The target is the ComN-like post-transcriptional regulator from Paenibacillaceae.

Target sequence: MAEEQIPVEEDDYEEDQARNDEEWDEAYMSRVIEELCISKAEEFRLLGYEQVTGADVWQCVSEPYIKTGMPRLHRIVNDILTLKITKFMNQMTLNAYKGIEF

Starting nanobody, numbered sequentially along the chain: QVQLVESGGGLVQAGGSLRLSCAASGRTFFINVMGWFRRAPGKEREFVATISWIEGTTFYTDSVKGRFTISRDHAKNTVSLQMNSLRPEDTAVYYCAASRGARITPDEDEYDYWGQGTRVTVSA

Predicted structure:
């Protein structure tokens, strides 16, 4: 017999209460973005791309946001975490063509 | 678009200190690098200091190392330049600059946005 007492759900929701769960102040968003970009850059350096910085990652991830505006944090997090080396390297090549040093 | 507004300039005696501030407004999440340049009377504009937004990496021209400190404040979208041990040769108009590119560089052509400048005069 499963005697684990099922915790009472916090079902005392009266109405919509999740609105602010997804919105963070700018300082928190900046810290999250910084940490993830630094971590992704380290991932790319371990793959052999020794000159990659967190700023390079952010430049790549945020390029589409210039036209669309900043998305919610969870989208930004996903975009950083799923950034693949091939997409990053393609952007680096395009930046060099435009005169942007990598 | 991004607007940069400098403040904190003024007249100070040699050996004194000033703190410059640069407030960024507009689409500031796209800025990766911010920094300071200066133009002394009769001279070309020269690099002073820069800081990366994501990692906080700093770079200074040799003549200000140990005297000037650049810093960032994410919550206020500001960059500051603390200038200590000021010398008459530090007299210049100081410009805030910002770039969407990730490169820390002394090359002013790499900076996309510029402030109007704030005047610093250091008297003997």
């Amino acid at each position: 017999m499963a005697e684990e007492q099922i915790p009472v759900e916090e079902d005392d929701y009266e109405e919509d209460q999740a609105r602010n769960d997804e919105e963070w102040d700018e300082a928190y968003m900046s810290r999250v973005i910084e940490e993830l970009c630094i971590s992704k850059a380290e991932e790319f350096r371990l793959l052999g791309y020794e000159q990659v910085t967190g700023a390079d990652v952010w430049q790549c991830v945020s390029e589409p946001y210039i036209k669309t505006g900043m998305p919610r944090l969870h989208r930004i997090v996903n975009d950083i975490l799923t950034l693949k080396i091939t997409k990053f390297m393609n952007q680096m090549t395009l930046n060099a063509y435009k005169g942007i040093e990598f | 678009q991004v607007q940069l507004v400098e403040s904190g300039g003024g007249l100070v005696q040699a050996g004194g200190s000033l703190r410059l501030s640069c407030a960024a407004s507009g689409r500031t999440f796209f800025i990766n690098v911010m920094g300071w340049f200066r133009r002394a009377p009769g001279k070309e504009r020269e690099f002073v200091a820069t800081i990366s937004w994501i990692e906080g990496t700093t770079f200074y021209t040799d003549s200000v190392k140990g005297r000037f400190t650049i810093s960032r404040d994410h919550a206020k979208n500001t960059v500051s330049l603390q200038m200590n041990s000021l010398r008459p040769e530090d007299t210049a108009v100081y410009y805030c600059a910002a770039s969407r590119g990730a490169r820390i560089t002394p090359d002013e052509d790499e900076y996309d946005y510029w402030g109007q400048g704030t005047r610093v005069t250091v008297s003997a």

All structures and outcomes here are computed predictions that no measurement has verified.

If F30I and E55D are engineered into the starting binder, the target is predicted to find it a looser partner. In the baseline, binder Phe30 in CDR1 rests against target Tyr65, Ile66 and Met70. Binder Glu55 in CDR2 lies against target Ile38, Thr53 and Gly54, hydrogen-bonding to the Gly54 backbone. The variant has no reliable bound position, and neither substitution can be blamed alone. Both are dropped.

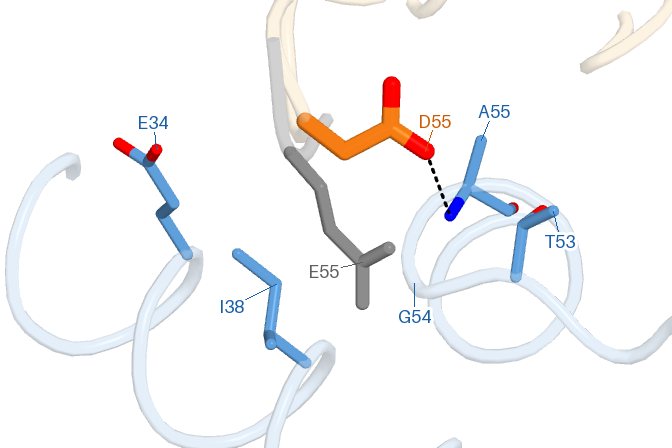
E55D beside target Ile38, Thr53 and Gly54, with the old side chain gray, the new one orange and target residues blue. Dashes in these pictures mark polar contacts in a single prediction; a bond that most other predictions lack is treated as absent in the text.

With E55V in place, the target is predicted to be engaged far worse than by the baseline. The variant cannot be placed with confidence and is set aside. Short, branched and nonpolar, valine probably lacks both the reach and the hydrogen bonding that glutamate offers target Gly54.

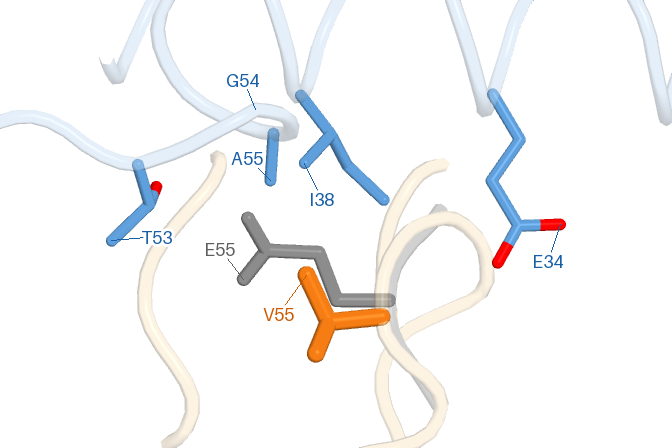
E55V laid onto the baseline pose, near target Ile38, Thr53 and Gly54.

Compared with the baseline, the binder carrying R27K shows about the same predicted affinity. Binder Arg27 hydrogen-bonds to the backbone of target Ile66, a residue that lysine only grazes, while binder Arg103 gains contact with target Phe102. Either the bond matters little or the new contact offsets its loss. Arg27 stays.

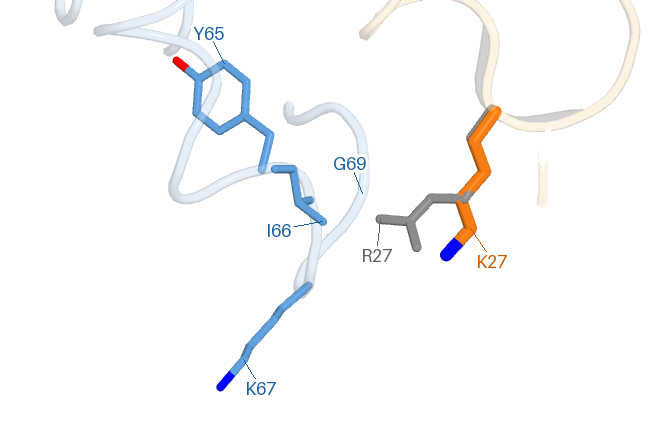
R27K beside target Tyr65, Ile66 and Lys67.

If N32F and E55D are introduced, the target is expected to find the binder a far looser partner. Binder Asn32 only brushes target Ala55, Trp58 and Gln59. A phenyl ring might crowd them while the shorter aspartate falls short of target Gly54, but no dependable pose supports either explanation. The baseline stands.

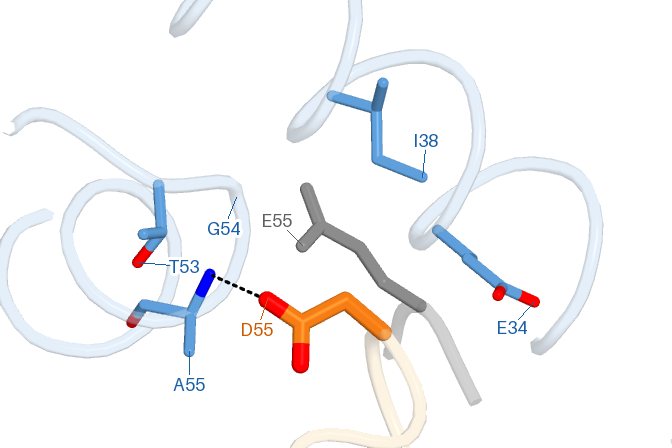
E55D with target Glu34, Ile38, Thr53 and Gly54.

With E55I and A102S in place, modelled engagement is far worse than the baseline's. Isoleucine's side chain cannot hydrogen-bond to target Gly54. In CDR3, serine adds a hydroxyl where binder Ala102 sits against target Ala55 and bonds through its backbone to target Gln59. The variant's placement is uncertain, the two effects cannot be separated, and neither substitution is kept.

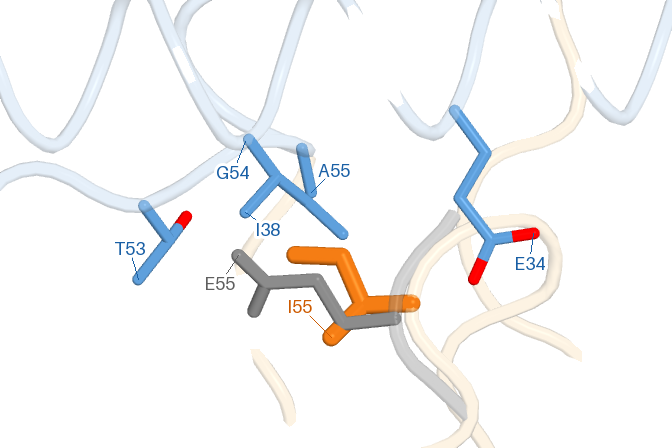
E55I overlaid on the baseline pose, beside target Ile38, Thr53 and Gly54.

Relative to the baseline, the binder carrying R27F and I54R shows a large loss of predicted affinity. Phenylalanine cannot reproduce Arg27's hydrogen bond to target Ile66. Binder Ile54 nestles among target Glu34, Gly54, Ala55 and Trp58, where a long, charged arginine may fit poorly despite the nearby acid. No convincing pose emerges to show which matters, and both are discarded.

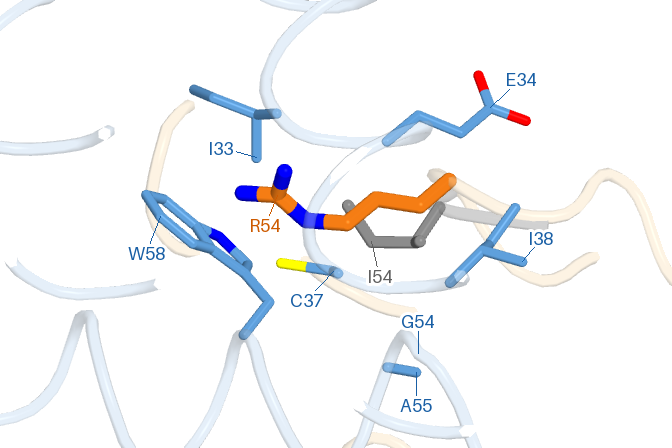
I54R laid onto the baseline pose, among target Glu34, Gly54, Ala55 and Trp58.

If S52R and W53L are engineered into CDR2, the target is predicted to find the binder a tighter partner. Binder Ser52 makes no consistent contact, whereas Arg52 reaches target Thr53 and Ala55. Neither tryptophan nor leucine at binder position 53 touches the target steadily. Arginine's reach is a plausible cause, though this variant does not isolate it. Both substitutions enter the baseline.

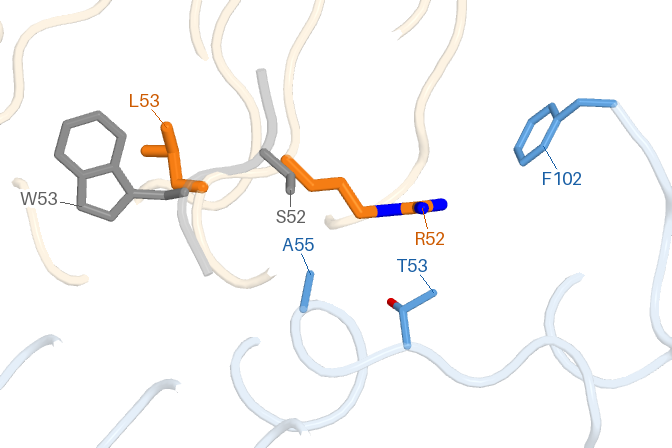
S52R and W53L with target Thr53, Ala55 and Phe102.

With E55I and A102S placed in this new baseline, the target is predicted to be engaged far worse. Binder Glu55 still bonds to target Gly54 in the baseline, and binder Ala102 now meets target Asp56 as well as Ala55. The variant again lacks a reliable pose, so the revised CDR2 apparently cannot compensate. The pair is dropped.

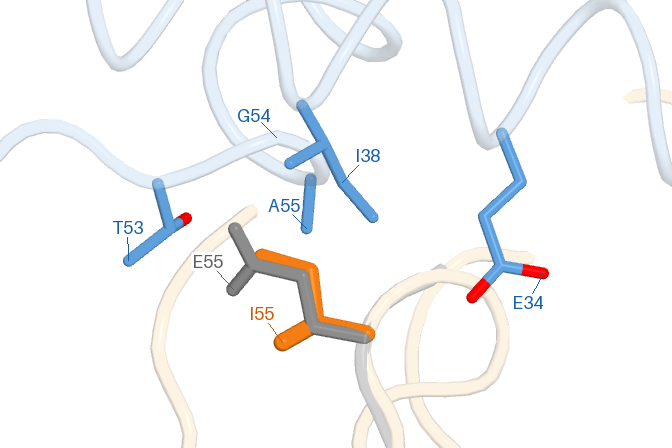
E55I superimposed on the baseline pose, near target Ile38, Thr53 and Gly54.

Against the baseline, the binder carrying F30Y and G101H shows essentially no change in computed affinity. Binder His101 hydrogen-bonds to target Gln59, which glycine scarcely reaches. Binder Tyr30, however, keeps only target Ile66, giving up Tyr65 and Met70, and binder Phe29 trades target Glu26 for Tyr65. The gains and losses may cancel, and neither substitution is carried forward.

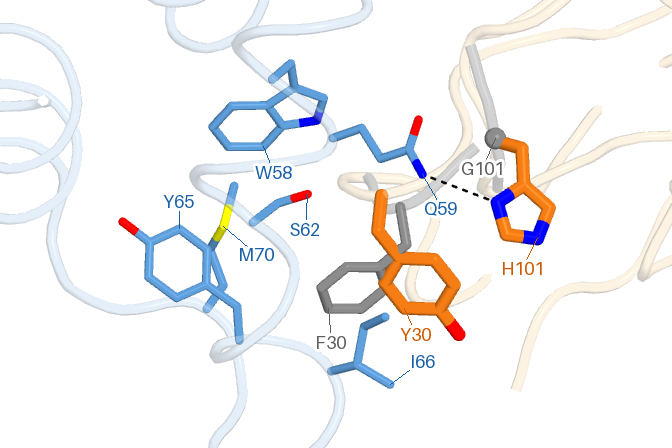
F30Y and G101H with target Gln59, Tyr65, Ile66 and Met70.

If E55D alone is introduced, the target is expected to find the binder a far looser partner. Aspartate keeps the charge and is just one methylene shorter, yet the bound position becomes uncertain. This suggests that the carboxylate needs glutamate's full length to reach the backbone of target Gly54. Glu55 stays.

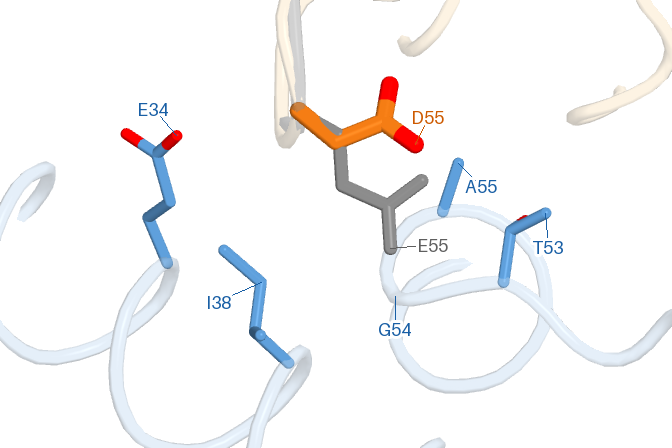
E55D laid onto the baseline pose, beside target Ile38, Thr53 and Gly54.

With F29H and E55D in place, predicted engagement falls far below the baseline's. Binder Phe29 lies against target Glu26, Ile33 and Met70, with a backbone hydrogen bond to target Trp58. The smaller, more polar histidine may suit this patch less, but there is no trustworthy pose, and E55D suffices for a large loss. Neither is retained.

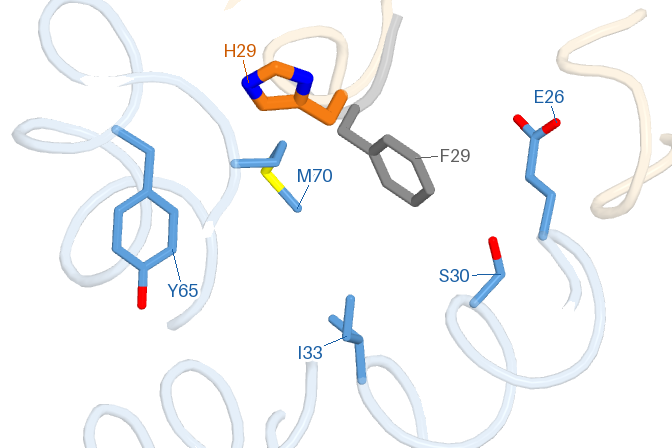
F29H overlaid on the baseline pose, near target Glu26, Ile33 and Met70.

In comparison to the baseline, the binder carrying F29W shows a gain in predicted affinity. Tryptophan keeps phenylalanine's contacts and backbone bond while extending to target Met29 and Ser30, probably because its larger ring covers this partly hydrophobic patch more fully. Elsewhere, binder Phe30 gains target Ser62, and binder Asn77 loses its hydrogen bond to target Glu26. Trp29 joins the baseline.

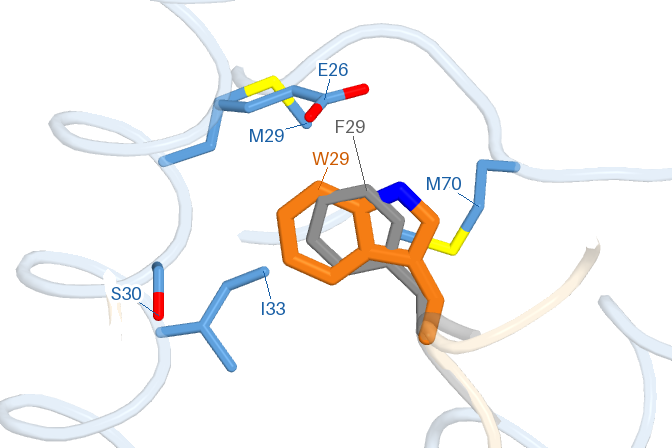
F29W among target Glu26, Met29, Ser30, Ile33 and Met70.

If F30D and E55I are introduced, the target is expected to find the binder a far looser partner. Aspartate puts a charge where binder Phe30 covers the largely nonpolar surface of target Ser62, Tyr65, Ile66 and Met70, and isoleucine removes the carboxylate at target Gly54. Either could be costly, but the variant has no dependable pose and their shares are unknown. Both are dropped.

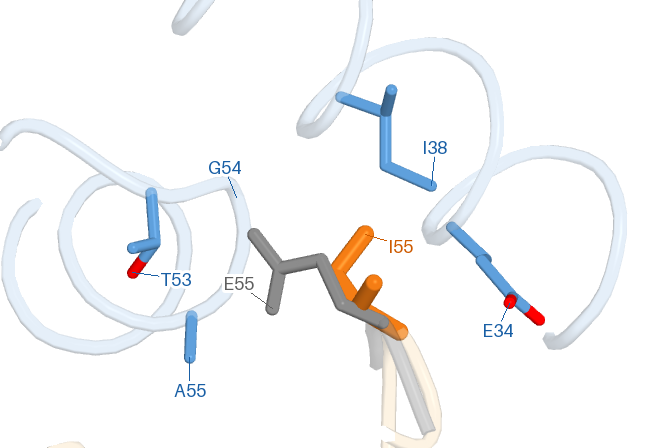
E55I laid onto the baseline pose, beside target Ile38, Thr53 and Gly54.

With T57D in CDR2 and E110L in CDR3, the target is predicted to be engaged better than by the baseline. Binder position 57 has no stable contact before or after. Binder Glu110 has none either, and Leu110 only skims target Gly99. Binder Ile54 also loses target Ala55, and binder Glu55 loses target Ile38. These contacts do not explain the gain, and the substitutions enter the baseline together.

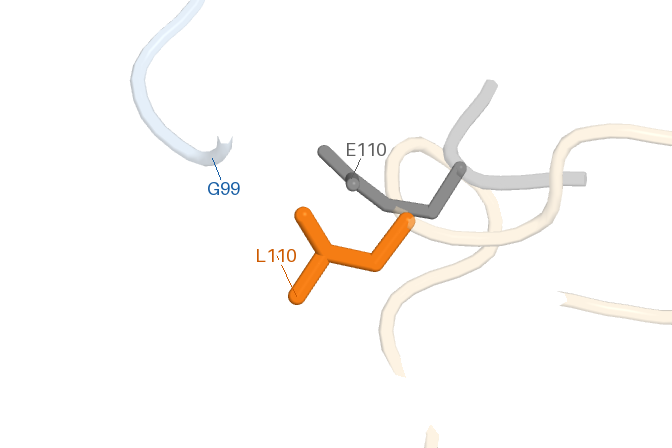
E110L beside target Gly99.

Compared with the baseline, the binder carrying the reversion R52S shows a large loss of predicted affinity. Serine gives up arginine's contacts with target Thr53 and Ala55. Binder Asn32 also loses target Ala55, binder Glu55 no longer lies snugly against target Gly54, and binder Ala102 loses its backbone bond to target Gln59. In exchange, binder Ile54 regains target Ala55 and the backbone of binder Arg100 bonds to target Gln59. Because Leu53 remains in the binder, this variant isolates Arg52, which seems to steady the surrounding interface and is kept.

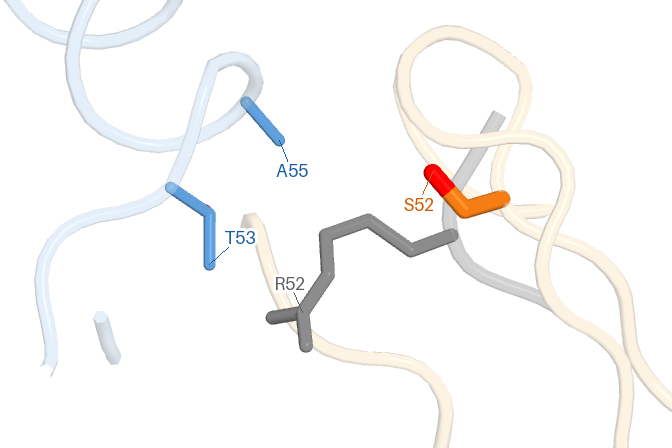
R52S beside target Thr53 and Ala55.

If R52Y and R100K are engineered into the baseline, the target is predicted to find it a far looser partner. Binder Tyr52 keeps target Ala55 but misses Thr53. Binder Arg100 rests against target Ile66, whereas Lys100 merely grazes target Gln59. Binder Ala102 now lies against Gln59 without its backbone hydrogen bond. Arginine's reach may matter at both sites, though the effects cannot be separated. Neither substitution is kept.

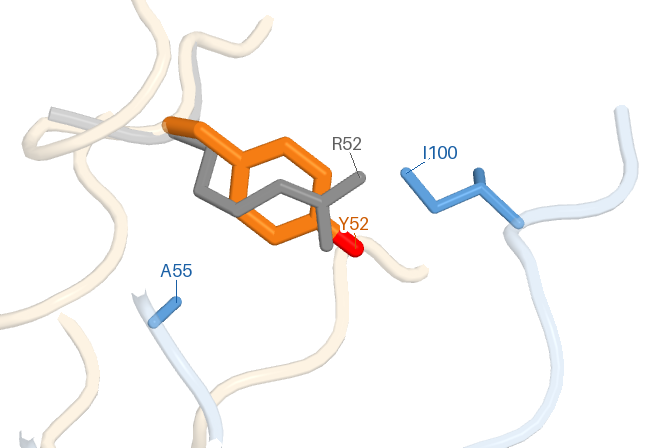
R52Y near target Ala55 and Ile100, with the baseline binder laid onto the variant's pose.

The best design carries F29W, S52R, W53L, T57D and E110L. It is predicted to bind far better than the starting nanobody, and its interface is modelled with confidence.

Final sequence: QVQLVESGGGLVQAGGSLRLSCAASGRTWFINVMGWFRRAPGKEREFVATIRLIEGDTFYTDSVKGRFTISRDHAKNTVSLQMNSLRPEDTAVYYCAASRGARITPDEDLYDYWGQGTRVTVSA

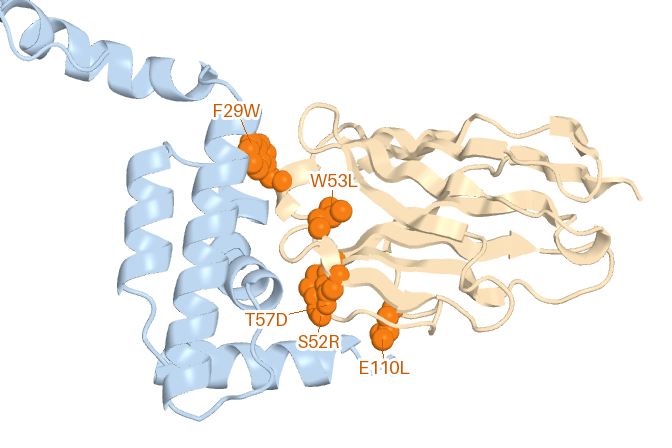
The final complex, with the target pale blue, the binder pale orange and the side chains that differ from the start as orange spheres.

The predictions favor large aromatic side chains in CDR1: tryptophan at binder position 29 against target Met29, Ile33 and Met70, and phenylalanine at 30 against target Tyr65, Ile66 and Met70. In CDR2 they favor arginine at 52, reaching target Thr53 and Ala55, and glutamate at 55, which in the final model hydrogen-bonds to the backbone of target Gly54 and Ala55. That model also sets binder Ile54 against target Ile38 and Trp58, binder Arg100 against target Ile66, and binder Ala102 against target Ala55 and Asp56, while binder framework residues Arg72 and His74 bond to target Glu34. None of these five is tested alone.

Lysine at binder position 27, or tyrosine at 30 paired with histidine at 101, appears tolerated without benefit. The predictions argue most clearly against shrinking binder Arg52 to serine and against giving binder position 55 a shorter or nonpolar side chain, since every variant with aspartate, valine or isoleucine there fares worse.